Target, GTP-dependent dephospho-CoA kinase from Thermoproteaceae: MSETNHPRLILRSKRARALMALPFAISIPRDPPDSIMIARELFNDFKLSIIATVGDVVSLNVATYWRRPDLRVIDLNTRRGTVIQHSDMDGVVYRVRNERSTLSYESFNIMRSAYANVLSGNRVTIIVDGEEDLLAIPAVLEAPGNTGILYGLYTGYLVLIPAVNEYKILMLKLLTLLDRDECETLRNCNSVNNYGWKNS

Starting binder, a 120-residue nanobody: QVQLVESGGGLVQAGGSLRLSCAASGFTISIYINAWYRQAPGKQRELVAAILPSGRTLYADFVKGRFTISRGNAKNTVYLQMNSLSVEDTAVYYCATFRPTGPLLEPDYWGQGTQVTVSS

The predicted pose of the binder on its target:
Amino acid sequence: MSETNHPRLILRSKRARALMALPFAISIPRDPPDSIMIARELFNDFKLSIIATVGDVVSLNVATYWRRPDLRVIDLNTRRGTVIQHSDMDGVVYRVRNERSTLSYESFNIMRSAYANVLSGNRVTIIVDGEEDLLAIPAVLEAPGNTGILYGLYTGYLVLIPAVNEYKILMLKLLTLLDRDECETLRNCNSVNNYGWKNS
Amino acid sequence: QVQLVESGGGLVQAGGSLRLSCAASGFTISIYINAWYRQAPGKQRELVAAILPSGRTLYADFVKGRFTISRGNAKNTVYLQMNSLSVEDTAVYYCATFRPTGPLLEPDYWGQGTQVTVSS
């Protein structure tokens, strides 16, 4: 195949954003530091020993109030306003391009390699050129079962997904169910609440 | 044109084995999430197994180590090896792909299904 055969798995932003907006996992409706302390207790309850964070703010908060995540996914593009600095950039660093509203197959391969490095005792940072929050999907699906994935909702709440088989299966099932009806029902999928797709 | 075609179903006695195949044309399966689903009469369709682009596999709890999903990239085919079959495994088995959707018109692809019947 030629180079025009794009090497990425493209989940449409509506499906992926709808999945990540659903409260199908554990939502912690507190501000840091309380949210981080609650997440730590839940890690103990679920016997989770690997911390994976998706997002600059959650990555900084976990490092500040608990410990450096074993895996963190952050972006190169600072949100408009203040640049968030992450200390301690040692360890293994991956860079991935993830264009807005896409999720490439290479993100799955990079995530699998990232977790292999975590299991070897390394701290891992994935720097995303583009939109990093969709990487929560491979961050869950590729994770060892003793991993907790933390990311933030648009509401400001912290979400914990234990990477146990039940949550992985549920994520795949929701991806199957969410795609067609929401997009076809909403003829122009970009005109919903909050400037963008429906629940983001 | 994109197509998924399942084969390898049939009648088998309890305790036996079958290998299902899902041949894909019109796209490269290895860059997508591929899955097997099944549906027994009067029941809802349920996930059986999935394989990620990375090669990682996921299984429903009822599989209990009896089934193995795999992918043959040279043949652009997804397989389901089913061992230790019981009557409860009787169903139509469907291959599915979570592929990139176009702006509004690229849904997931499903095969037509292949019947698996397990007799005691």
């Amino acid at each position: 195949m030629s180079e025009t055969n794009h090497p990425r798995l493209i989940l449409r932003s509506k499906r992926a954003r709808a999945l990540m907006a659903l409260p199908f996992a554990i939502s912690i409706p507190r501000d840091p530091p309380d949210s981080i302390m609650i997440a730590r207790e839940l890690f103990n309850d679920f016997k989770l020993s690997i911390i994976a964070t998706v997002g600059d703010v959650v990555s900084l908060n976990v490092a500040t109030y608990w410990r450096r995540p074993d895996l963190r996914v952050i972006d190169l593009n600072t949100r408009r306003g203040t640049v968030i600095q992450h200390s301690d950039m040692d360890g293994v660093v991956y860079r991935v391009r993830n264009e807005r509203s896409t999720l490439s197959y290479e993100s799955f391969n990079i995530m699998r390699s990232a977790y292999a490095n975590v299991l070897s005792g390394n701290r891992v940072t994935i720097i995303v050129d583009g939109e990093e929050d969709l990487l929560a999907i491979p961050a869950v699906l590729e994770a060892p079962g003793n991993t907790g994935i933390l990311y933030g909702l648009y509401t400001g709440y912290l979400v914990l997904i234990p990477a146990v088989n039940e949550y992985k299966i549920l994520m795949l099932k929701l991806l199957t169910l969410l795609d067609r009806d929401e997009c076809e029902t909403l003829r122009n999928c970009n005109s919903v609440n909050n400037y963008g797709w429906k629940n983001s | 044109q994109v197509q998924l075609v399942e084969s390898g179903g049939g009648l088998v006695q309890a305790g036996g084995s079958l290998r299902l195949s899902c041949a894909a044309s019109g796209f490269t399966i290895s860059i997508y999430i591929n899955a097997w689903y099944r549906q027994a009469p009067g029941k809802q369709r349920e996930l059986v197994a999935a394989i990620l682009p990375s090669g990682r596999t996921l299984y429903a709890d009822f599989v209990k180590g009896r089934f193995t999903i795999s992918r043959g990239n040279a043949k652009n085919t997804v397989y389901l090896q089913m061992n230790s079959l019981s009557v409860e495994d009787t169903a139509v088995y469907y291959c599915a792909t979570f592929r990139p959707t176009g702006p509004l018109l690229e849904p997931d692809y499903w095969g037509q299904g292949t019947q698996v019947t397990v007799s005691s």

The site is largely helical. Target residues Y105, F108, L141, I169 and L172 offer hydrophobic surface to the binder's CDR loops and framework, while target R112, E142, N165 and T176 supply polar partners. Numbering runs sequentially along each chain and follows no antibody convention.

All structures and binding outcomes here are computed predictions, not measurements. Each trial mutates the best design so far, called the parent sequence, which is replaced only when a variant improves on it.

## Trial 1: R99D/T101G

Benchmarked against the parent sequence, R99D/T101G ranks lower for predicted binding. In the binder's CDR3, R99 has no steady target contact and T101 only grazes target R12. The variant cannot be placed confidently, and these sparse contacts do not explain the loss.

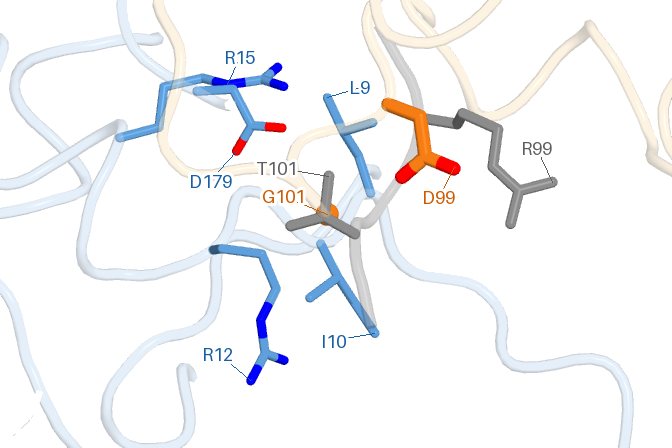
R99D/T101G overlaid on the parent pose near target R12, R15 and D179, with old side chains gray, new ones orange and target residues blue. Each close-up shows one of several predicted models, with close polar atoms joined by dashes; the text counts only contacts that most of the models share.

## Trial 2: S54Y/F98I/T101Y

S54Y/F98I/T101Y is predicted to be a setback. Binder S54, in CDR2, hydrogen-bonds to target R112 and E142, while F98, in CDR3, rests against target L172 and T176. No reliable pose emerges. Tyrosine may be too bulky for the serine's polar niche, though its effect is not isolated.

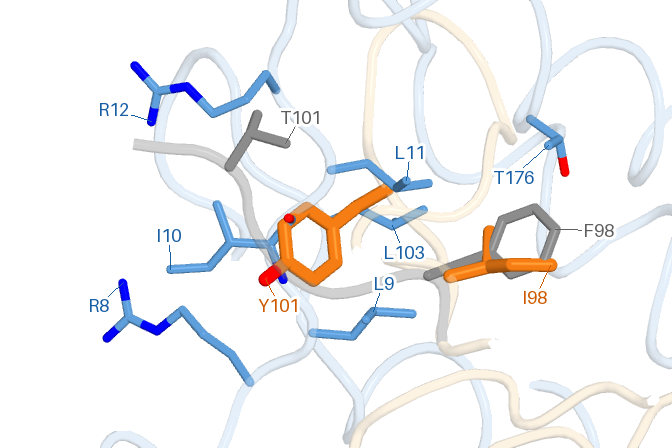
F98I and T101Y overlaid on the parent pose near target R12, L103 and T176.

## Trial 3: F98Q/T101R

If F98Q/T101R is made, binding is expected to be far poorer. The new contacts are uncertain, but glutamine plausibly suits target L172 less well than phenylalanine does, and the added arginine may be repelled by target R12.

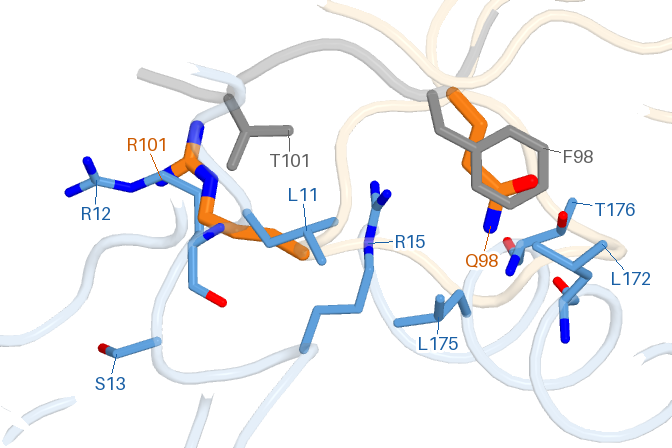
F98Q/T101R overlaid on the parent pose near target R12, L172 and T176.

## Trial 4: I33F/P53L/S54Y

In the I33F/P53L/S54Y variant, modelled binding is weaker than in the parent sequence. Binder I33, in CDR1, lies against target F108 and L172, and P53, in CDR2, against target Y105 and F108. Enlarging these residues along with S54 may crowd the patch, although no dependable pose confirms this.

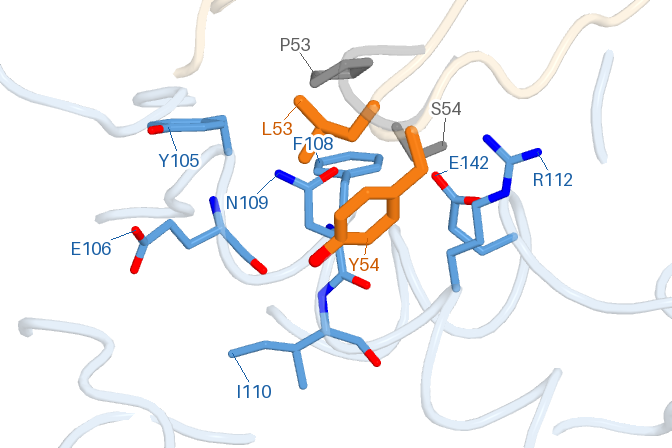
P53L and S54Y overlaid on the parent pose near target Y105, F108, R112 and E142.

## Trial 5: Y32F/L52R

Compared with the parent sequence, Y32F/L52R ranks lower for predicted binding. Binder Y32, in CDR1, makes no lasting contact, whereas L52, in CDR2, nestles among target F108, L141 and E142. The variant's placement is unresolved. Burying arginine's charge beside hydrophobic residues may cost more than pairing with E142 could repay.

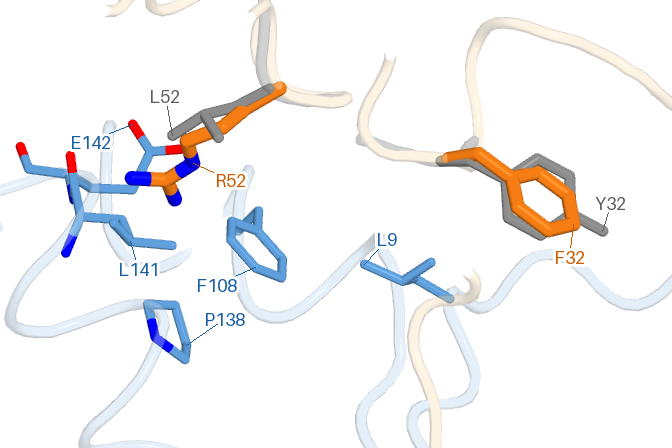
Y32F/L52R overlaid on the parent pose near target F108, L141 and E142.

## Trial 6: I33A/P53V

I33A/P53V is predicted to be roughly a wash, so the parent sequence stays. The binder adopts a different pose, in which A33 has no steady partner and V53 meets target R180 instead of Y105 and F108. Similar outcomes can therefore conceal different interfaces.

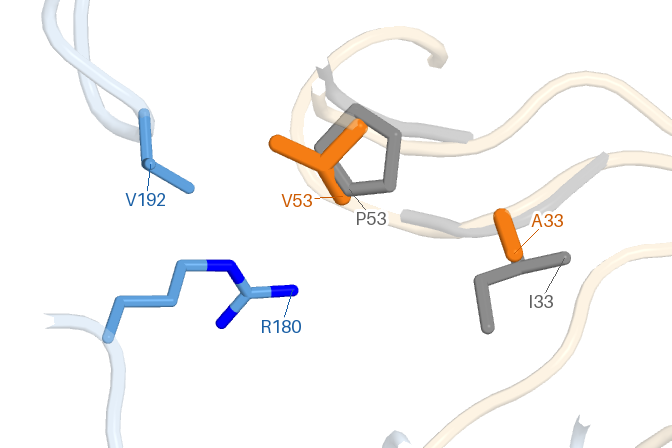
I33A/P53V near target R180 and V192, with the parent overlaid on the variant's pose.

## Trial 7: L104P/P107E/D108A

If L104P/P107E/D108A is made, binding is expected to be better, and these CDR3 mutations enter the parent sequence. The pose shifts. Binder position 104 loses its contact with target C183, and E107 brushes target L11 and D179. D108A gives up a salt bridge to target R15 but also removes a negative charge close to D179. Relief of that repulsion may help, although E107 adds another acid nearby and no single mutation can be credited.

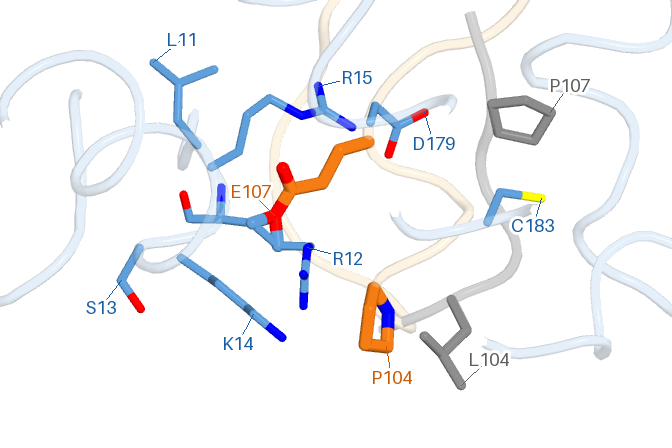
L104P and P107E near target L11, R15, D179 and C183.

## Trial 8: P53I/T101H

In the P53I/T101H variant, computed binding is much weaker than in the parent sequence. Binder T101 has no stable contact in this parent, while P53 sits against target Y105 and F108. With no trustworthy pose, one possibility is that isoleucine cannot reproduce proline's compact fit or its constraint on the loop.

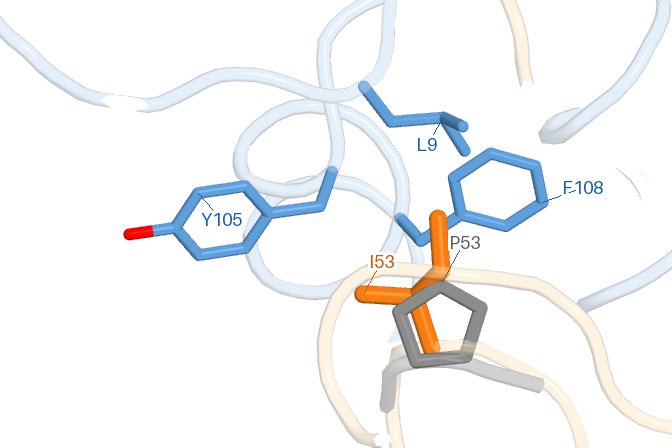
P53I overlaid on the parent pose near target Y105 and F108.

## Trial 9: Y32S/P100L

Benchmarked against the parent sequence, Y32S/P100L ranks far higher for predicted binding, and both mutations are kept. In the binder's CDR3, P100 has no steady contact, but L100 reaches target L103, Y105 and F108. As the pose shifts, binder F98 gains target L175 and framework L47 loses target L172.

Leucine's fit against this hydrophobic, aromatic patch is the likeliest explanation. Binder position 32 has no steady partner before or after, but an indirect contribution remains possible.

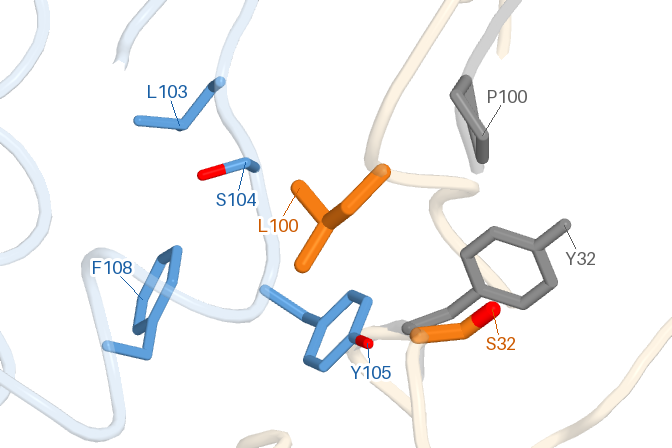
Y32S/P100L with target L103, Y105 and F108, the parent overlaid on the variant's pose.

## Trial 10: F98V/E107P

F98V/E107P is predicted to be an improvement and gives the new parent sequence. The smaller binder V98 still contacts target L175, while restoring P107 ends glancing contacts with target R12 and D179. The pose shifts, bringing binder A50, L100 and P103 against target L172, S104 and T102, respectively. The gain may come from this reseating, which either mutation could cause.

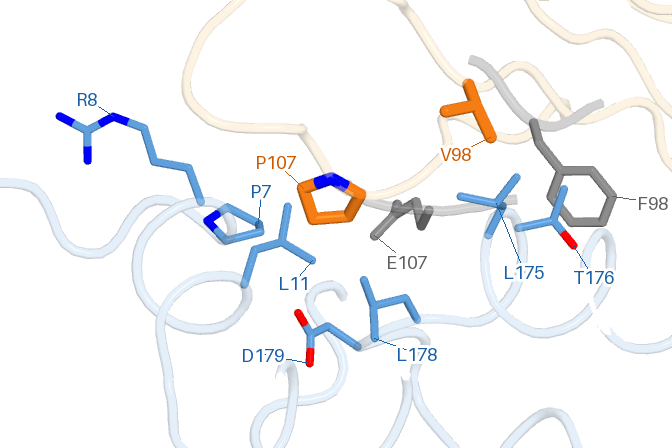
F98V/E107P near target L11, L175, T176 and D179.

## Trial 11: L52Y/R56H

If L52Y/R56H is made, binding is expected to be far poorer. Binder R56, in CDR2, lies near the like charges of target R112 and K168, but forms a salt bridge with E142 and hydrogen-bonds to its backbone. The variant has no convincing pose. Shorter, mostly neutral histidine probably loses that bridge, and tyrosine may overfill the space of binder L52.

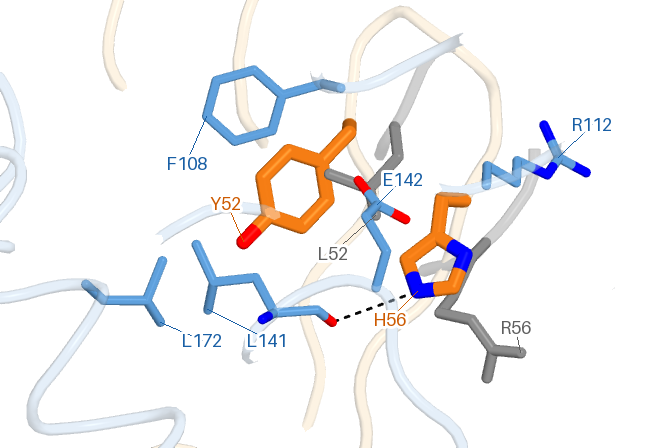
L52Y/R56H near target F108, R112, L141 and E142.

## Trial 12: P53A/L58Y/V98K

In the P53A/L58Y/V98K variant, modelled binding is much weaker than in the parent sequence. All three original binder residues provide packing, with L58, in CDR2, lying against target K168 and L172. The new arrangement is uncertain. A charge beside target L175, extra bulk at binder position 58 and the lost proline could each contribute.

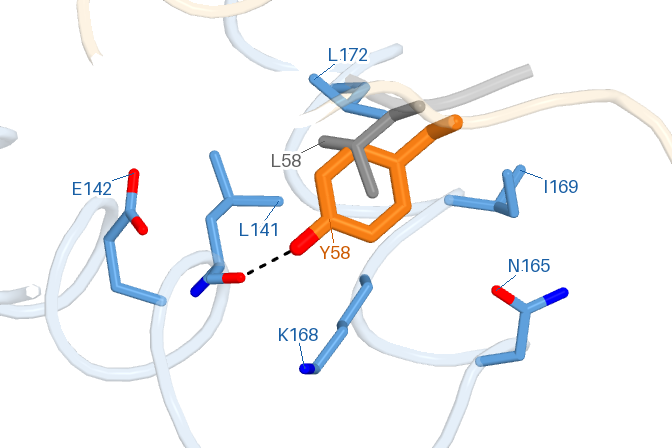
L58Y near target N165, K168, I169 and L172.

## Trial 13: P53A/G55R/R56Q

Set against the parent sequence, P53A/G55R/R56Q ranks lower for predicted binding. Binder A53 keeps target Y105 but loses F108, which binder S54 now touches. R55, like the glycine it replaces, only skims target R112. Binder Q56 still leans on target E142 and hydrogen-bonds to the L141 backbone, but cannot form a salt bridge. These new contacts apparently fail to offset the losses.

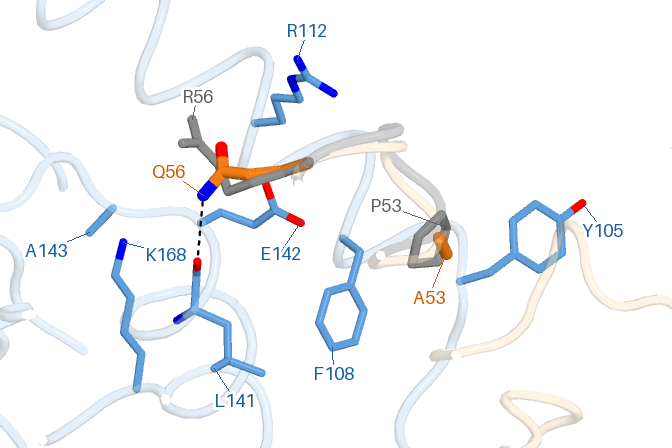
P53A and R56Q near target Y105, F108, L141 and E142.

## Trial 14: S54N/V98N

S54N/V98N is predicted to be a large setback. The complex cannot be modelled with confidence. Asparagine may disturb the serine's hydrogen bonds with target R112 and E142, and at binder position 98 it offers a polar amide to hydrophobic target L175.

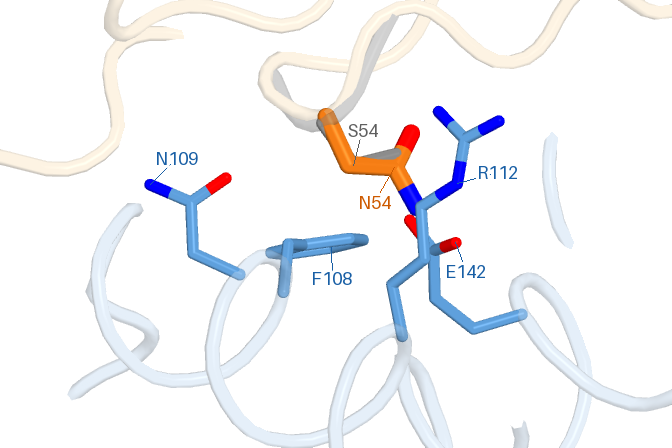
S54N overlaid on the parent pose near target F108, R112 and E142.

## Trial 15: R56Y/L105I

If R56Y/L105I is made, binding is expected to be far poorer. Binder Y56 trades the interactions with target E142 for packing and a hydrogen bond with K168. In CDR3, I105 touches target L103 but lacks the backbone hydrogen bond between binder L105 and target S101. Binder L52 also loses target F108, so the damage may be spread across both loops.

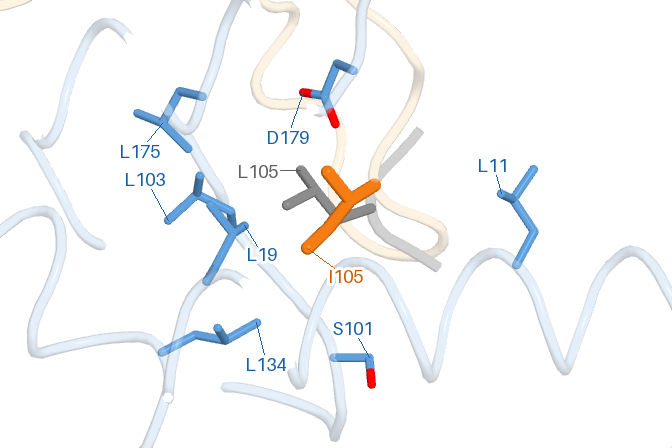
L105I near target S101, L103 and L175.

## What the target wants

The best design comes from trial 10 and carries Y32S/F98V/P100L/L104P/D108A. Its predicted binding is far better than the starting binder's, and its interface is modelled with confidence.

Final sequence: QVQLVESGGGLVQAGGSLRLSCAASGFTISISINAWYRQAPGKQRELVAAILPSGRTLYADFVKGRFTISRGNAKNTVYLQMNSLSVEDTAVYYCATVRLTGPPLEPAYWGQGTQVTVSS

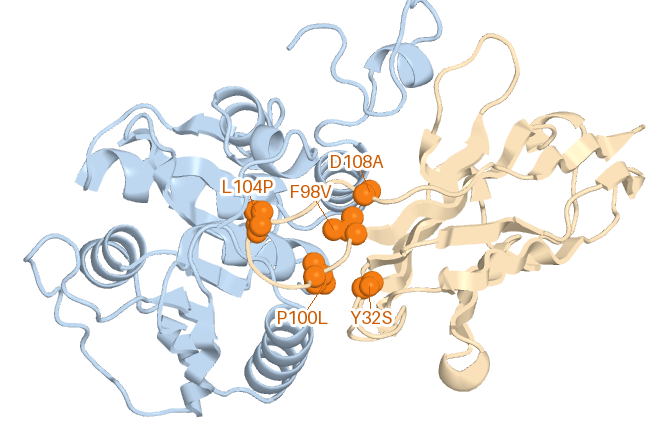
The whole final complex, with the target pale blue, the binder pale orange and side chains that differ from the start as orange spheres.

The predictions favor hydrophobic cover for target Y105 and F108, supplied by binder I31, I33, L52, P53 and L100. They also favor modest nonpolar side chains at binder positions 47, 50, 58 and 98, along target I169, L172 and L175. Binder framework residues Y37 and W110 extend this surface over target T176 and L177.

The favored polar contacts are a small serine at binder position 54 for target R112 and E142, arginine at 56 for E142, and hydrogen bonds from binder Y59 and D61 to target N165 and from the binder L105 backbone to target S101. The best design also has alanine instead of an acid at binder position 108.

Variants with bulkier residues at binder positions 52 to 54, polar or charged residues at 98, or a replacement for R56 generally fare worse in the predictions. Because every trial combines mutations, these preferences remain inferences about the individual positions.